User: The target is a Bacillota NTP pyrophosphohydrolase.

Target sequence: MKSFGERNYDLNYWKRTGAYAVIQNDHRQFLCVEDIDGNLFLVGGGVEEKESPELALLRESIEETGHEIQIVEVIGKAERHWVSEKYPKDSQHNIGILYVCELLEKVAEPIEKETMRWVEFNYLEKHLFHEHHLYLIKQYLNIA

Starting antibody Fv, numbered sequentially along each chain: VH: EVTLKESGPALVKPTQTLTLTCTFSGFSSSTVVYVDGWIRQPPGKALEWLANIYSPTIKHYNPSLKNRLTISKDTSKNQVVLTMTNMDPVDTATYYCARYDTTENYVWGQGTMVTVSS VL: DIQMTQSPSSLSASVGDRVTITCLASEDVFDLLAWYQQKPGKAPKLLIYAGDNLDSGVPSRFSGSGSGTDYTLTISSLQPEDFATYYCQQESFFSSTFGGGTKVEIK

A model of the two together, with the target as the first chain:
């Protein structure tokens, strides 16, 4: 598994596994969500206790965008160790599982305050928050 | 607590179409994302996945059997239906339905034995 | 299409033995792998999900390990109720392929 960053053993250890969607439209743009601070993420989020990554991704898509998605294939798995400004005492260990997905119909209003955006690859490459997600996207595009 | 029950014929003749129904009960009132599926097991042999359904339009089939399988969902009756065409004695098996949801992993029905013979 | 190869196909063991069952995937499954226990005449029961997570109510003598293409189910001290057939499964809605099974019998 490809790994980014290093654990800080002087801090509290916090681990999160998440599932994320790579969705492209007919214009080769990528669906992202942007938080209130302007940070750019893929659609997806944390896998809850006893939840599979695929179920977590289906749930997160509805919560964040109000849309159903079709999961097409697994891209891969990568990890990142980092310390956020918001939680400076936590050494975060994020494990990301990325899937190729297709966006389907809106079935609910989203409950999250994030904004959907379609972005070009060059914008994604510069602004996607998690470097381990970007790594997996680049691997997938080179194979396709 | 979700419970599942398979129903359909115990005996089918070769070339006929098998129709199986899975009936779900005990749904939670909370928002729940789930996928329903069918699995079979010939006597003394391994489990074989047949199909999954997430929504009326999002369905997936075992590639070796996809030309013979149709899965559908009737939300008004809390049912998932599998049809399998051109039955053959090698299709004799116990057929299970299962649900995979966000609050539980997999819940299986008890299974129904289907015998294909003349 | 991912193939799941289990080994051994059967084994004989005594109560108290450590039992190891392996599952080899034809391609990386990224830890998206489940283990099931099945007793004669019963539906399979989930033991392990996502490679190494114990399902609720499963005894701690069961454990899952591995990564990539190689996965292992371990029973640390076999109990009388553990004599059953065990299956691995790829955890995917678009392809839920099972292994061939491992029958664990009393010696």
């Amino acid at each position: 598994m490809k790994s980014f960053g290093e654990r800080n053993y002087d801090l509290n250890y916090w681990k999160r596994t998440g599932a994320y969607a790579v969705i492209q439209n007919d214009h080769r743009q990528f669906l992202c969500v942007e938080d209130i601070d302007g940070n750019l993420f893929l659609v997806g989020g944390g896998v809850e206790e006893k939840e599979s990554p695929e179920l977590a991704l289906l749930r997160e898509s509805i919560e964040e965008t109000g849309h159903e998605i079709q999961i097409v294939e697994v891209i891969g798995k990568a990890e990142r160790h980092w310390v956020s400004e918001k939680y400076p005492k936590d050494s975060q260990h994020n494990i990301g599982i990325l899937y190729v997905c297709e966006l389907l119909e809106k079935v609910a209003e989203p409950i999250e305050k994030e904004t959907m955006r379609w972005v070009e690859f060059n914008y994604l490459e510069k602004h996607l928050f998690h470097e381990h997600h970007l790594y997996l996207i680049k691997q997938y595009l080179n194979i396709a | 607590e979700v419970t599942l029950k398979e129903s359909g014929p115990a005996l089918v003749k070769p070339t006929q179409t098998l129709t199986l129904t899975c009936t779900f009960s005990g749904f939670s009132s909370s928002t729940v994302v789930y996928v329903d599926g069918w699995i079979r097991q010939p006597p003394g042999k391994a489990l074989e996945w047949l199909a999954n359904i997430y929504s009326p339009t999002i369905k997936h089939y075992n590639p070796s059997l996809k030309n013979r399988l149709t899965i559908s969902k009737d939300t008004s009756k809390n049912q998932v239906v599998l049809t399998m065409t051109n039955m053959d004695p090698v299709d004799t098996a116990t057929y299970y339905c299962a649900r995979y949801d966000t609050t539980e992993n997999y819940v299986w029905g008890q299974g129904t034995m289907v015998t294909v013979s003349s | 299409d991912i193939q799941m190869t289990q080994s051994p196909s059967s084994l004989s063991a005594s109560v108290g033995d450590r039992v190891t069952i392996t599952c080899l995937a034809s391609e990386d499954v990224f830890d998206l792998l489940a283990w099931y226990q099945q007793k004669p005449g019963k539906a399979p029961k989930l033991l392990i999900y996502a490679g190494d997570n114990l399902d609720s109510g499963v005894p701690s003598r069961f454990s899952g390990s591995g990564s990539g293409t190689d996965y292992t189910l371990t029973i640390s001290s076999l109990q009388p109720e553990d004599f059953a057939t065990y299956y691995c499964q790829q955890e995917s809605f678009f392809s839920s392929t099972f292994g061939g099974g491992t029958k664990v019998e009393i010696k």

Model: All structures and binding changes here are computed predictions, unconfirmed by measurement.

User: Is this binder improved by VL p.Ser92Thr?

Model: It appears not; predicted binding worsens sharply. Ser92 in CDR-L3 only grazes target Glu54, and with threonine the complex cannot be modelled reliably. The branched side chain may crowd the loop, though that faint contact explains little.

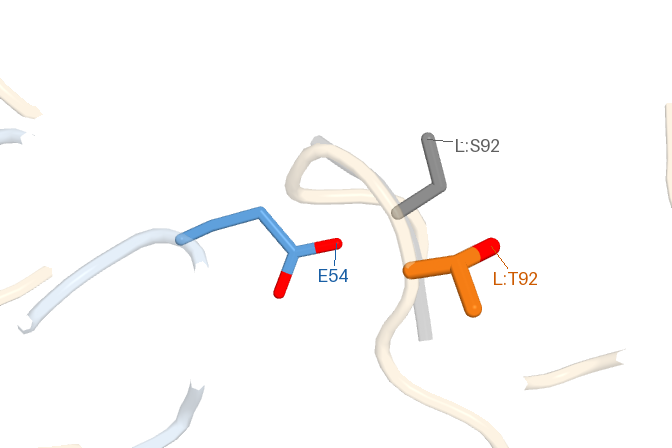
VL p.Ser92Thr beside target Glu54, with the old side chain gray, the new one orange and the target blue. Each close-up shows one of several predicted models, with close polar atoms joined by dashes; the description keeps to bonds found in a majority of the models.

User: Which direction does binding move with VL p.Phe94Leu?

Model: Upward in the prediction, making this mutant the running best. Phe94 in CDR-L3 rests against target Ile71, Val72 and Glu73. Leucine keeps the two hydrophobic partners and releases the glutamate, suggesting that a smaller aliphatic side chain suits this strand.

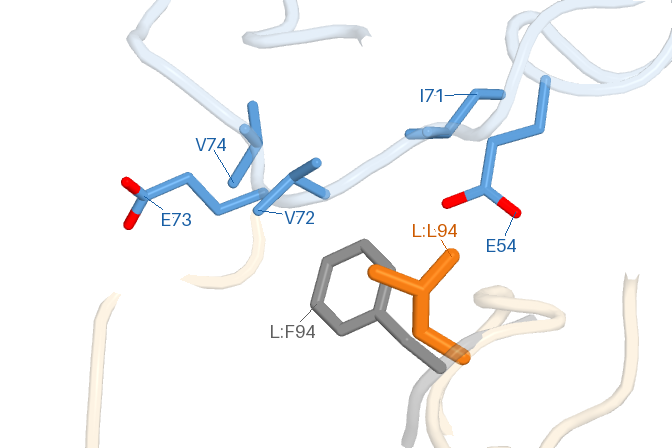
VL p.Phe94Leu with target Glu54 and Ile71 through Val74.

User: Imagine the running best with VH p.Ser29Leu. How would its affinity compare?

Model: Predicted affinity is roughly unchanged, so serine stays. Neither side chain at this CDR-H1 position makes lasting contact with the target.

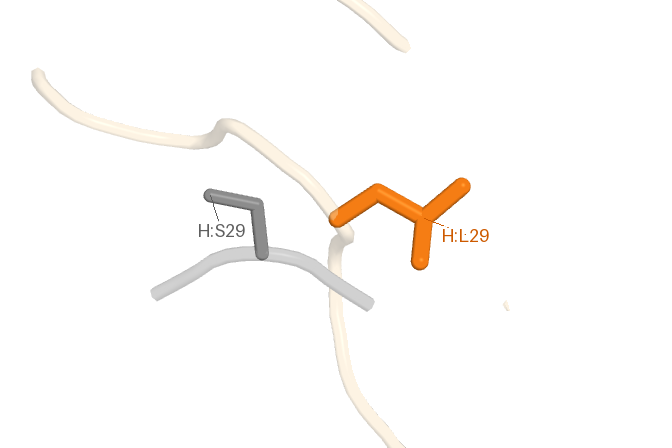
VH p.Ser29Leu, with the old binder overlaid on the new pose and no target residue close enough to draw.

User: Should VH p.Asp101Thr + VL p.Phe93Ala be avoided?

Model: Yes, predicted binding drops. In CDR-L3, alanine preserves the backbone hydrogen bond to target Glu54 but loses the ring's packing against it. In CDR-H3, Asp101 has no stable contact, and threonine merely brushes target Leu55. The missing ring is a plausible cause, although the substitutions are not separated.

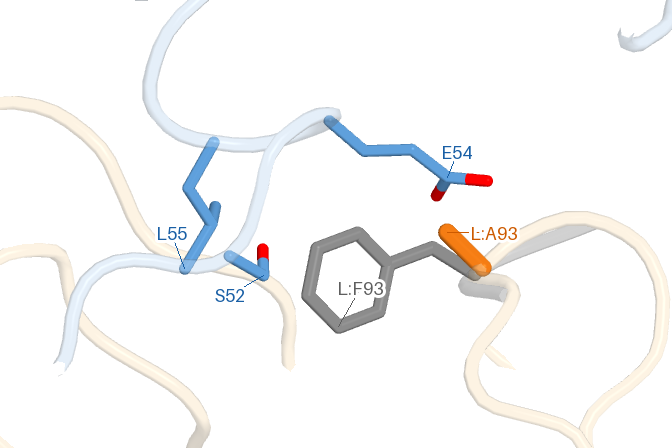
VL p.Phe93Ala with target Ser52, Glu54 and Leu55.

User: Is the binder improved by VL p.Ser56Phe + VL p.Leu94Tyr?

Model: It appears not; modelled binding is far weaker. Replacing Ser56 in CDR-L2 removes a hydrogen bond to target Lys50, and phenylalanine finds no steady partner. VL Tyr94 keeps target Ile71 but trades Val72 for Glu54, perhaps fitting the hydrophobic strand less well. Either substitution could be responsible.

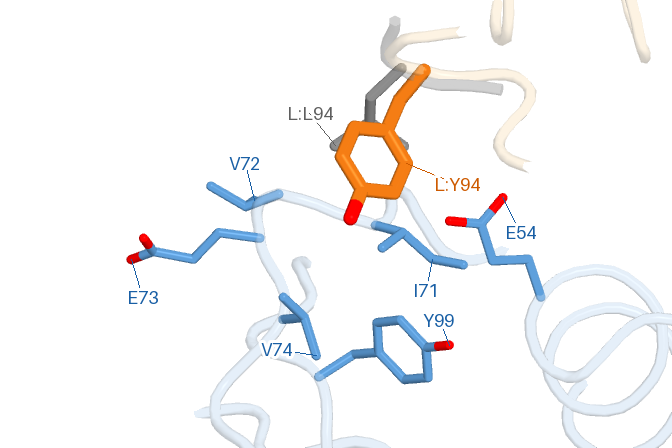
VL p.Leu94Tyr with target Glu54, Ile71 through Val74, and Tyr99.

User: Which way does binding move with VH p.Thr103Lys + VL p.Phe30Tyr?

Model: Upward, as computed, and both join the running best. Tyr30 in CDR-L1 lies against target Val74, Gly76 and Lys77, just as phenylalanine does, while CDR-H3 position 103 has no persistent contact either way. Lysine might complement the acidic target, but the contacts do not explain the gain.

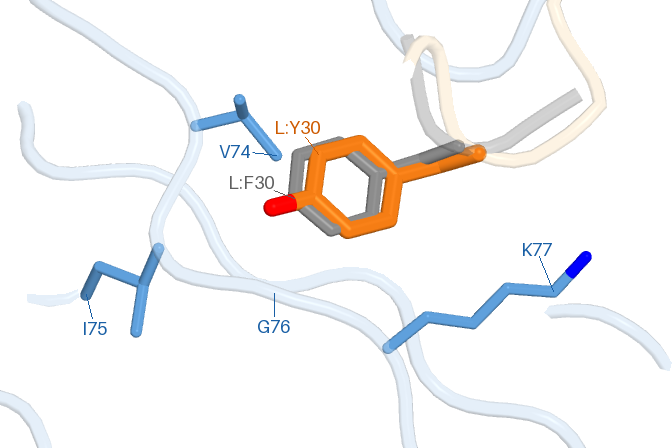
VL p.Phe30Tyr with target Val74 through Lys77.

User: Imagine adding VH p.Val33Gln + VH p.Lys103Tyr. How would affinity compare?

Model: Expected affinity is comparable, and neither is kept. Val33 in CDR-H1 meets target Leu58 and Arg59, whereas glutamine retains only Arg59. VH Tyr103 newly skims target Lys50. Elsewhere, VH Tyr54 gains packing with target Leu55, while VL Ser56 loses its hydrogen bond to target Lys50, so gains and losses may cancel.

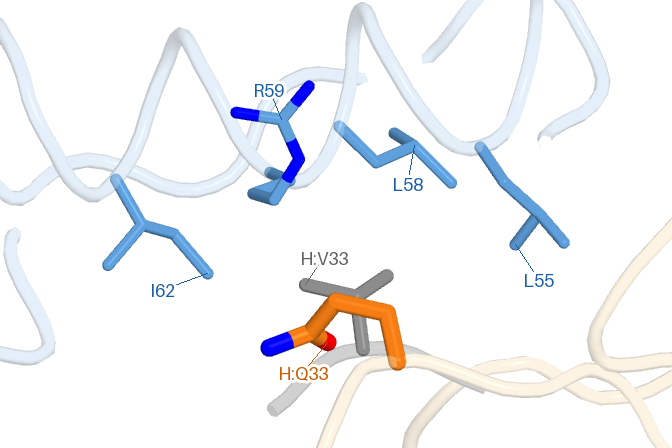
VH p.Val33Gln with target Leu55, Leu58, Arg59 and Ile62.

User: Should VH p.Val35Gly + VL p.Tyr49Gly be avoided?

Model: Yes, predicted binding falls steeply. Val35 in CDR-H1 sits against target Leu55, and VL framework Tyr49 against target Lys50. The mutant has no convincing bound arrangement. Glycine strips away both side chains and may also loosen the support for neighboring loops.

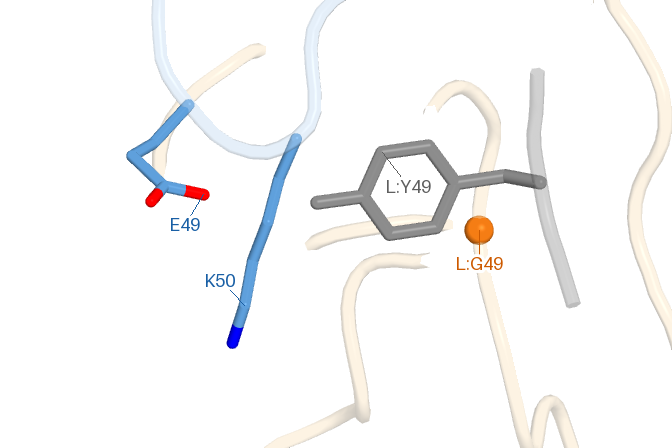
VL p.Tyr49Gly with target Glu49 and Lys50.

User: Does VH p.Tyr54Lys + VH p.Thr102Arg improve the binder?

Model: Apparently not; computed binding is much worse. Tyr54 in CDR-H2 covers target Leu58, and Thr102 in CDR-H3 contacts target Glu51 and Leu55. The mutant's placement is uncertain, but long, charged side chains are probably poor partners for these helix leucines.

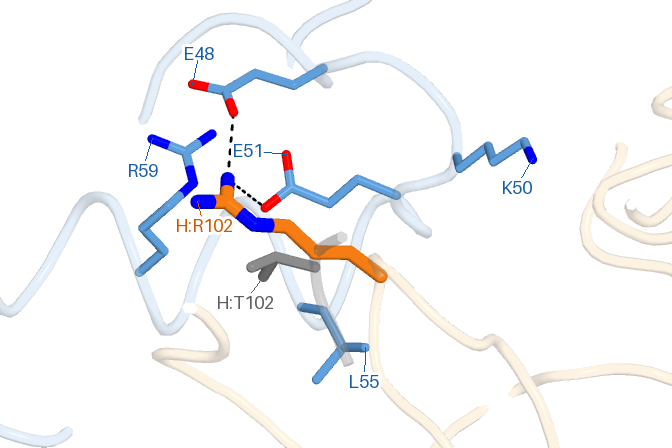
VH p.Thr102Arg with target Glu48, Lys50, Glu51, Leu55 and Arg59.

User: Which direction does binding move with VH p.Ser55Phe + VH p.Asn105Gly?

Model: Predicted binding rises, and this mutant becomes the running best. Ser55 in CDR-H2 hardly reaches target Glu68, while phenylalanine nestles against target Leu58, Ile62, Glu68 and Ile69. CDR-H3 position 105 only grazes target Lys50 either way.

VH Tyr54 gains a hydrogen bond to the backbone of target Ile71, and VH Ile58 gains packing with target Gln70. Meanwhile, VL Tyr49 and Ser56 lose their contacts with target Lys50, and VL Ser92 loses a hydrogen bond to target Glu54. Filling the hydrophobic patch between helix and strand likely outweighs those losses, though the glycine may contribute too.

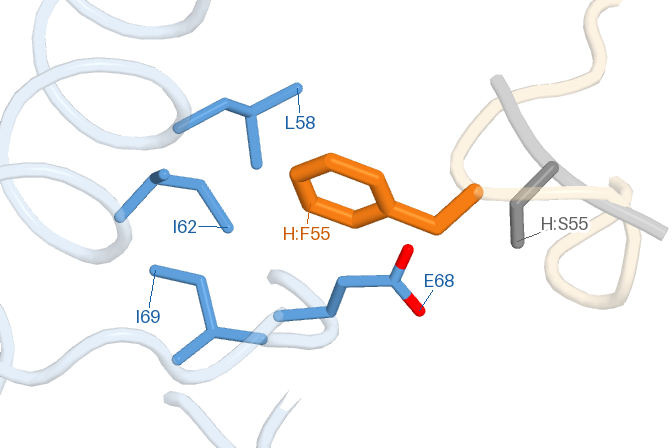
VH p.Ser55Phe with target Leu58, Ile62, Glu68 and Ile69.

User: Suppose the running best carries VH p.Val33Ile + VL p.Asp31Gly. How would affinity compare?

Model: Modelled affinity is about the same, so neither is carried forward. Isoleucine keeps valine's contacts with target Leu58 and Arg59. Glycine in CDR-L1 gives up the salt bridge to target Lys77, but VL Tyr30 gains a backbone hydrogen bond to that lysine, possibly compensating.

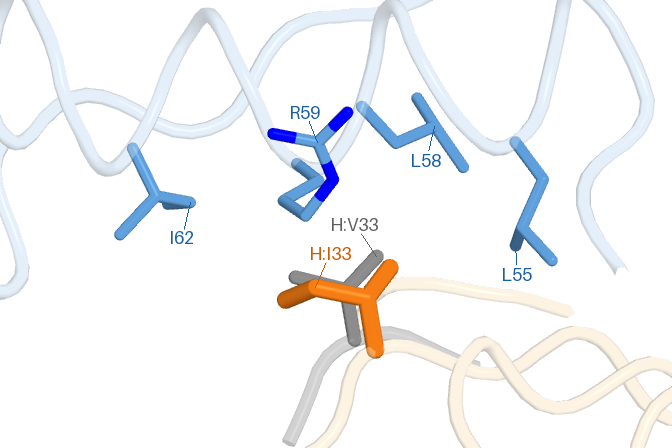
VH p.Val33Ile in the double mutant, with target Leu55, Leu58, Arg59 and Ile62.

User: Should VH p.Val33Ile alone be avoided?

Model: Not necessarily; it is predicted to be neutral, and valine stays. Packing with target Leu58 and Arg59 persists, and VL Ser92 regains its hydrogen bond to target Glu54. This suggests that losing the salt bridge costs the previous mutant little.

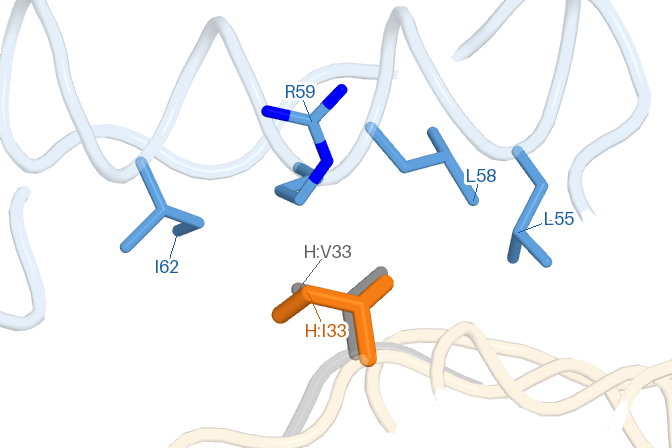
VH p.Val33Ile alone, with target Leu55, Leu58, Arg59 and Ile62.

User: Is the binder improved by VH p.Val35Ile + VL p.Asp31Thr?

Model: It appears not; predicted binding worsens. VH Ile35 presses against target Leu55 and Leu58, which valine only brushes in the running best, while VH Phe55 loses target Ile69. VL Thr31 replaces the salt bridge to target Lys77 with a hydrogen bond. Since that bridge seems dispensable, crowding by isoleucine is plausible, but neither substitution is isolated.

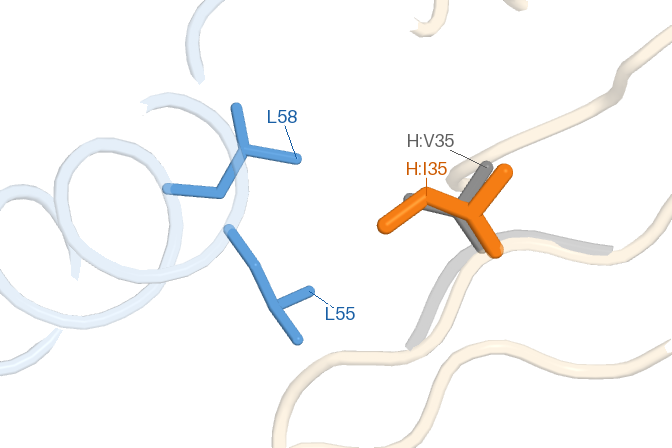
VH p.Val35Ile with target Leu55 and Leu58.

User: Which way does binding move with VL p.Leu32Trp?

Model: Sharply downward in the prediction. Leu32 in CDR-L1 fits against target Pro53 and Ile97, whereas tryptophan lies along target Lys50 through Pro53. New contacts appear, including VH Tyr100 and VL Tyr49 with target Lys50. However, VH Phe55 loses target Leu58 and Ile69, and VL Leu94 loses target Val72. The bulky ring seems to shift the binder off its hydrophobic contacts.

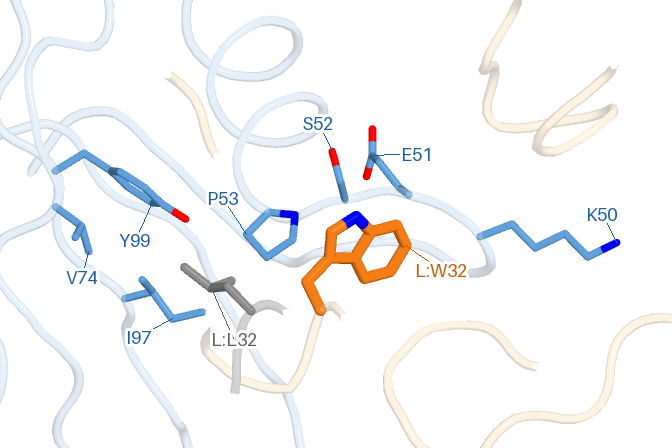
VL p.Leu32Trp with target Lys50 through Pro53, Val74, Ile97 and Tyr99.

User: Which design is best overall?

Model: The one combining VH p.Ser55Phe + VH p.Thr103Lys + VH p.Asn105Gly + VL p.Phe30Tyr + VL p.Phe94Leu. It is predicted to bind far better than the starting design, with a confidently modelled interface.

Its sequence: VH: EVTLKESGPALVKPTQTLTLTCTFSGFSSSTVVYVDGWIRQPPGKALEWLANIYFPTIKHYNPSLKNRLTISKDTSKNQVVLTMTNMDPVDTATYYCARYDTKEGYVWGQGTMVTVSS VL: DIQMTQSPSSLSASVGDRVTITCLASEDVYDLLAWYQQKPGKAPKLLIYAGDNLDSGVPSRFSGSGSGTDYTLTISSLQPEDFATYYCQQESFLSSTFGGGTKVEIK

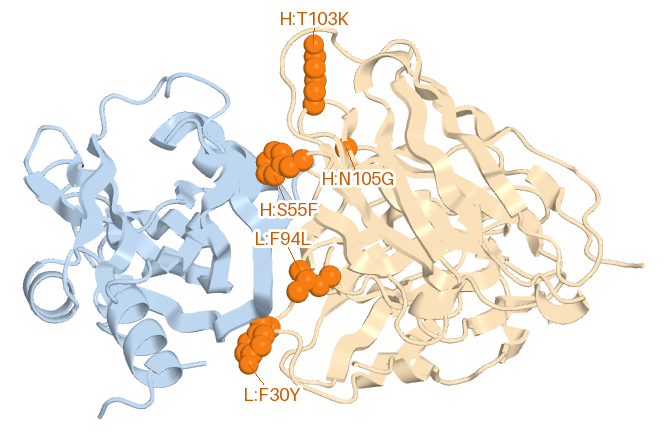
The final complex, with the target pale blue, the binder pale orange and the substituted side chains as orange spheres.

User: What does this target want from a binder?

Model: The predictions favor closely fitted, largely hydrophobic coverage of its helix and adjoining strands. Aromatic VH Tyr54, Phe55 and Tyr100 and VL Phe93 surround target Leu55 and Leu58, supported by compact VH Val33 and Thr102. Leucines suit VL 32 and 94, facing target Pro53 and Ile71 respectively, and an aromatic ring at VL 30 covers the strand around target Val74.

VH 29 and 33 tolerate some change, and the salt bridge from VL Asp31 appears optional. The predictions disfavor threonine at VL 92 and tryptophan at VL 32. Less certainly, because the substitutions come in pairs, they argue against stripping away packing side chains, enlarging VH Val35 or VL Leu94, and placing positive charges against the target's helix leucines.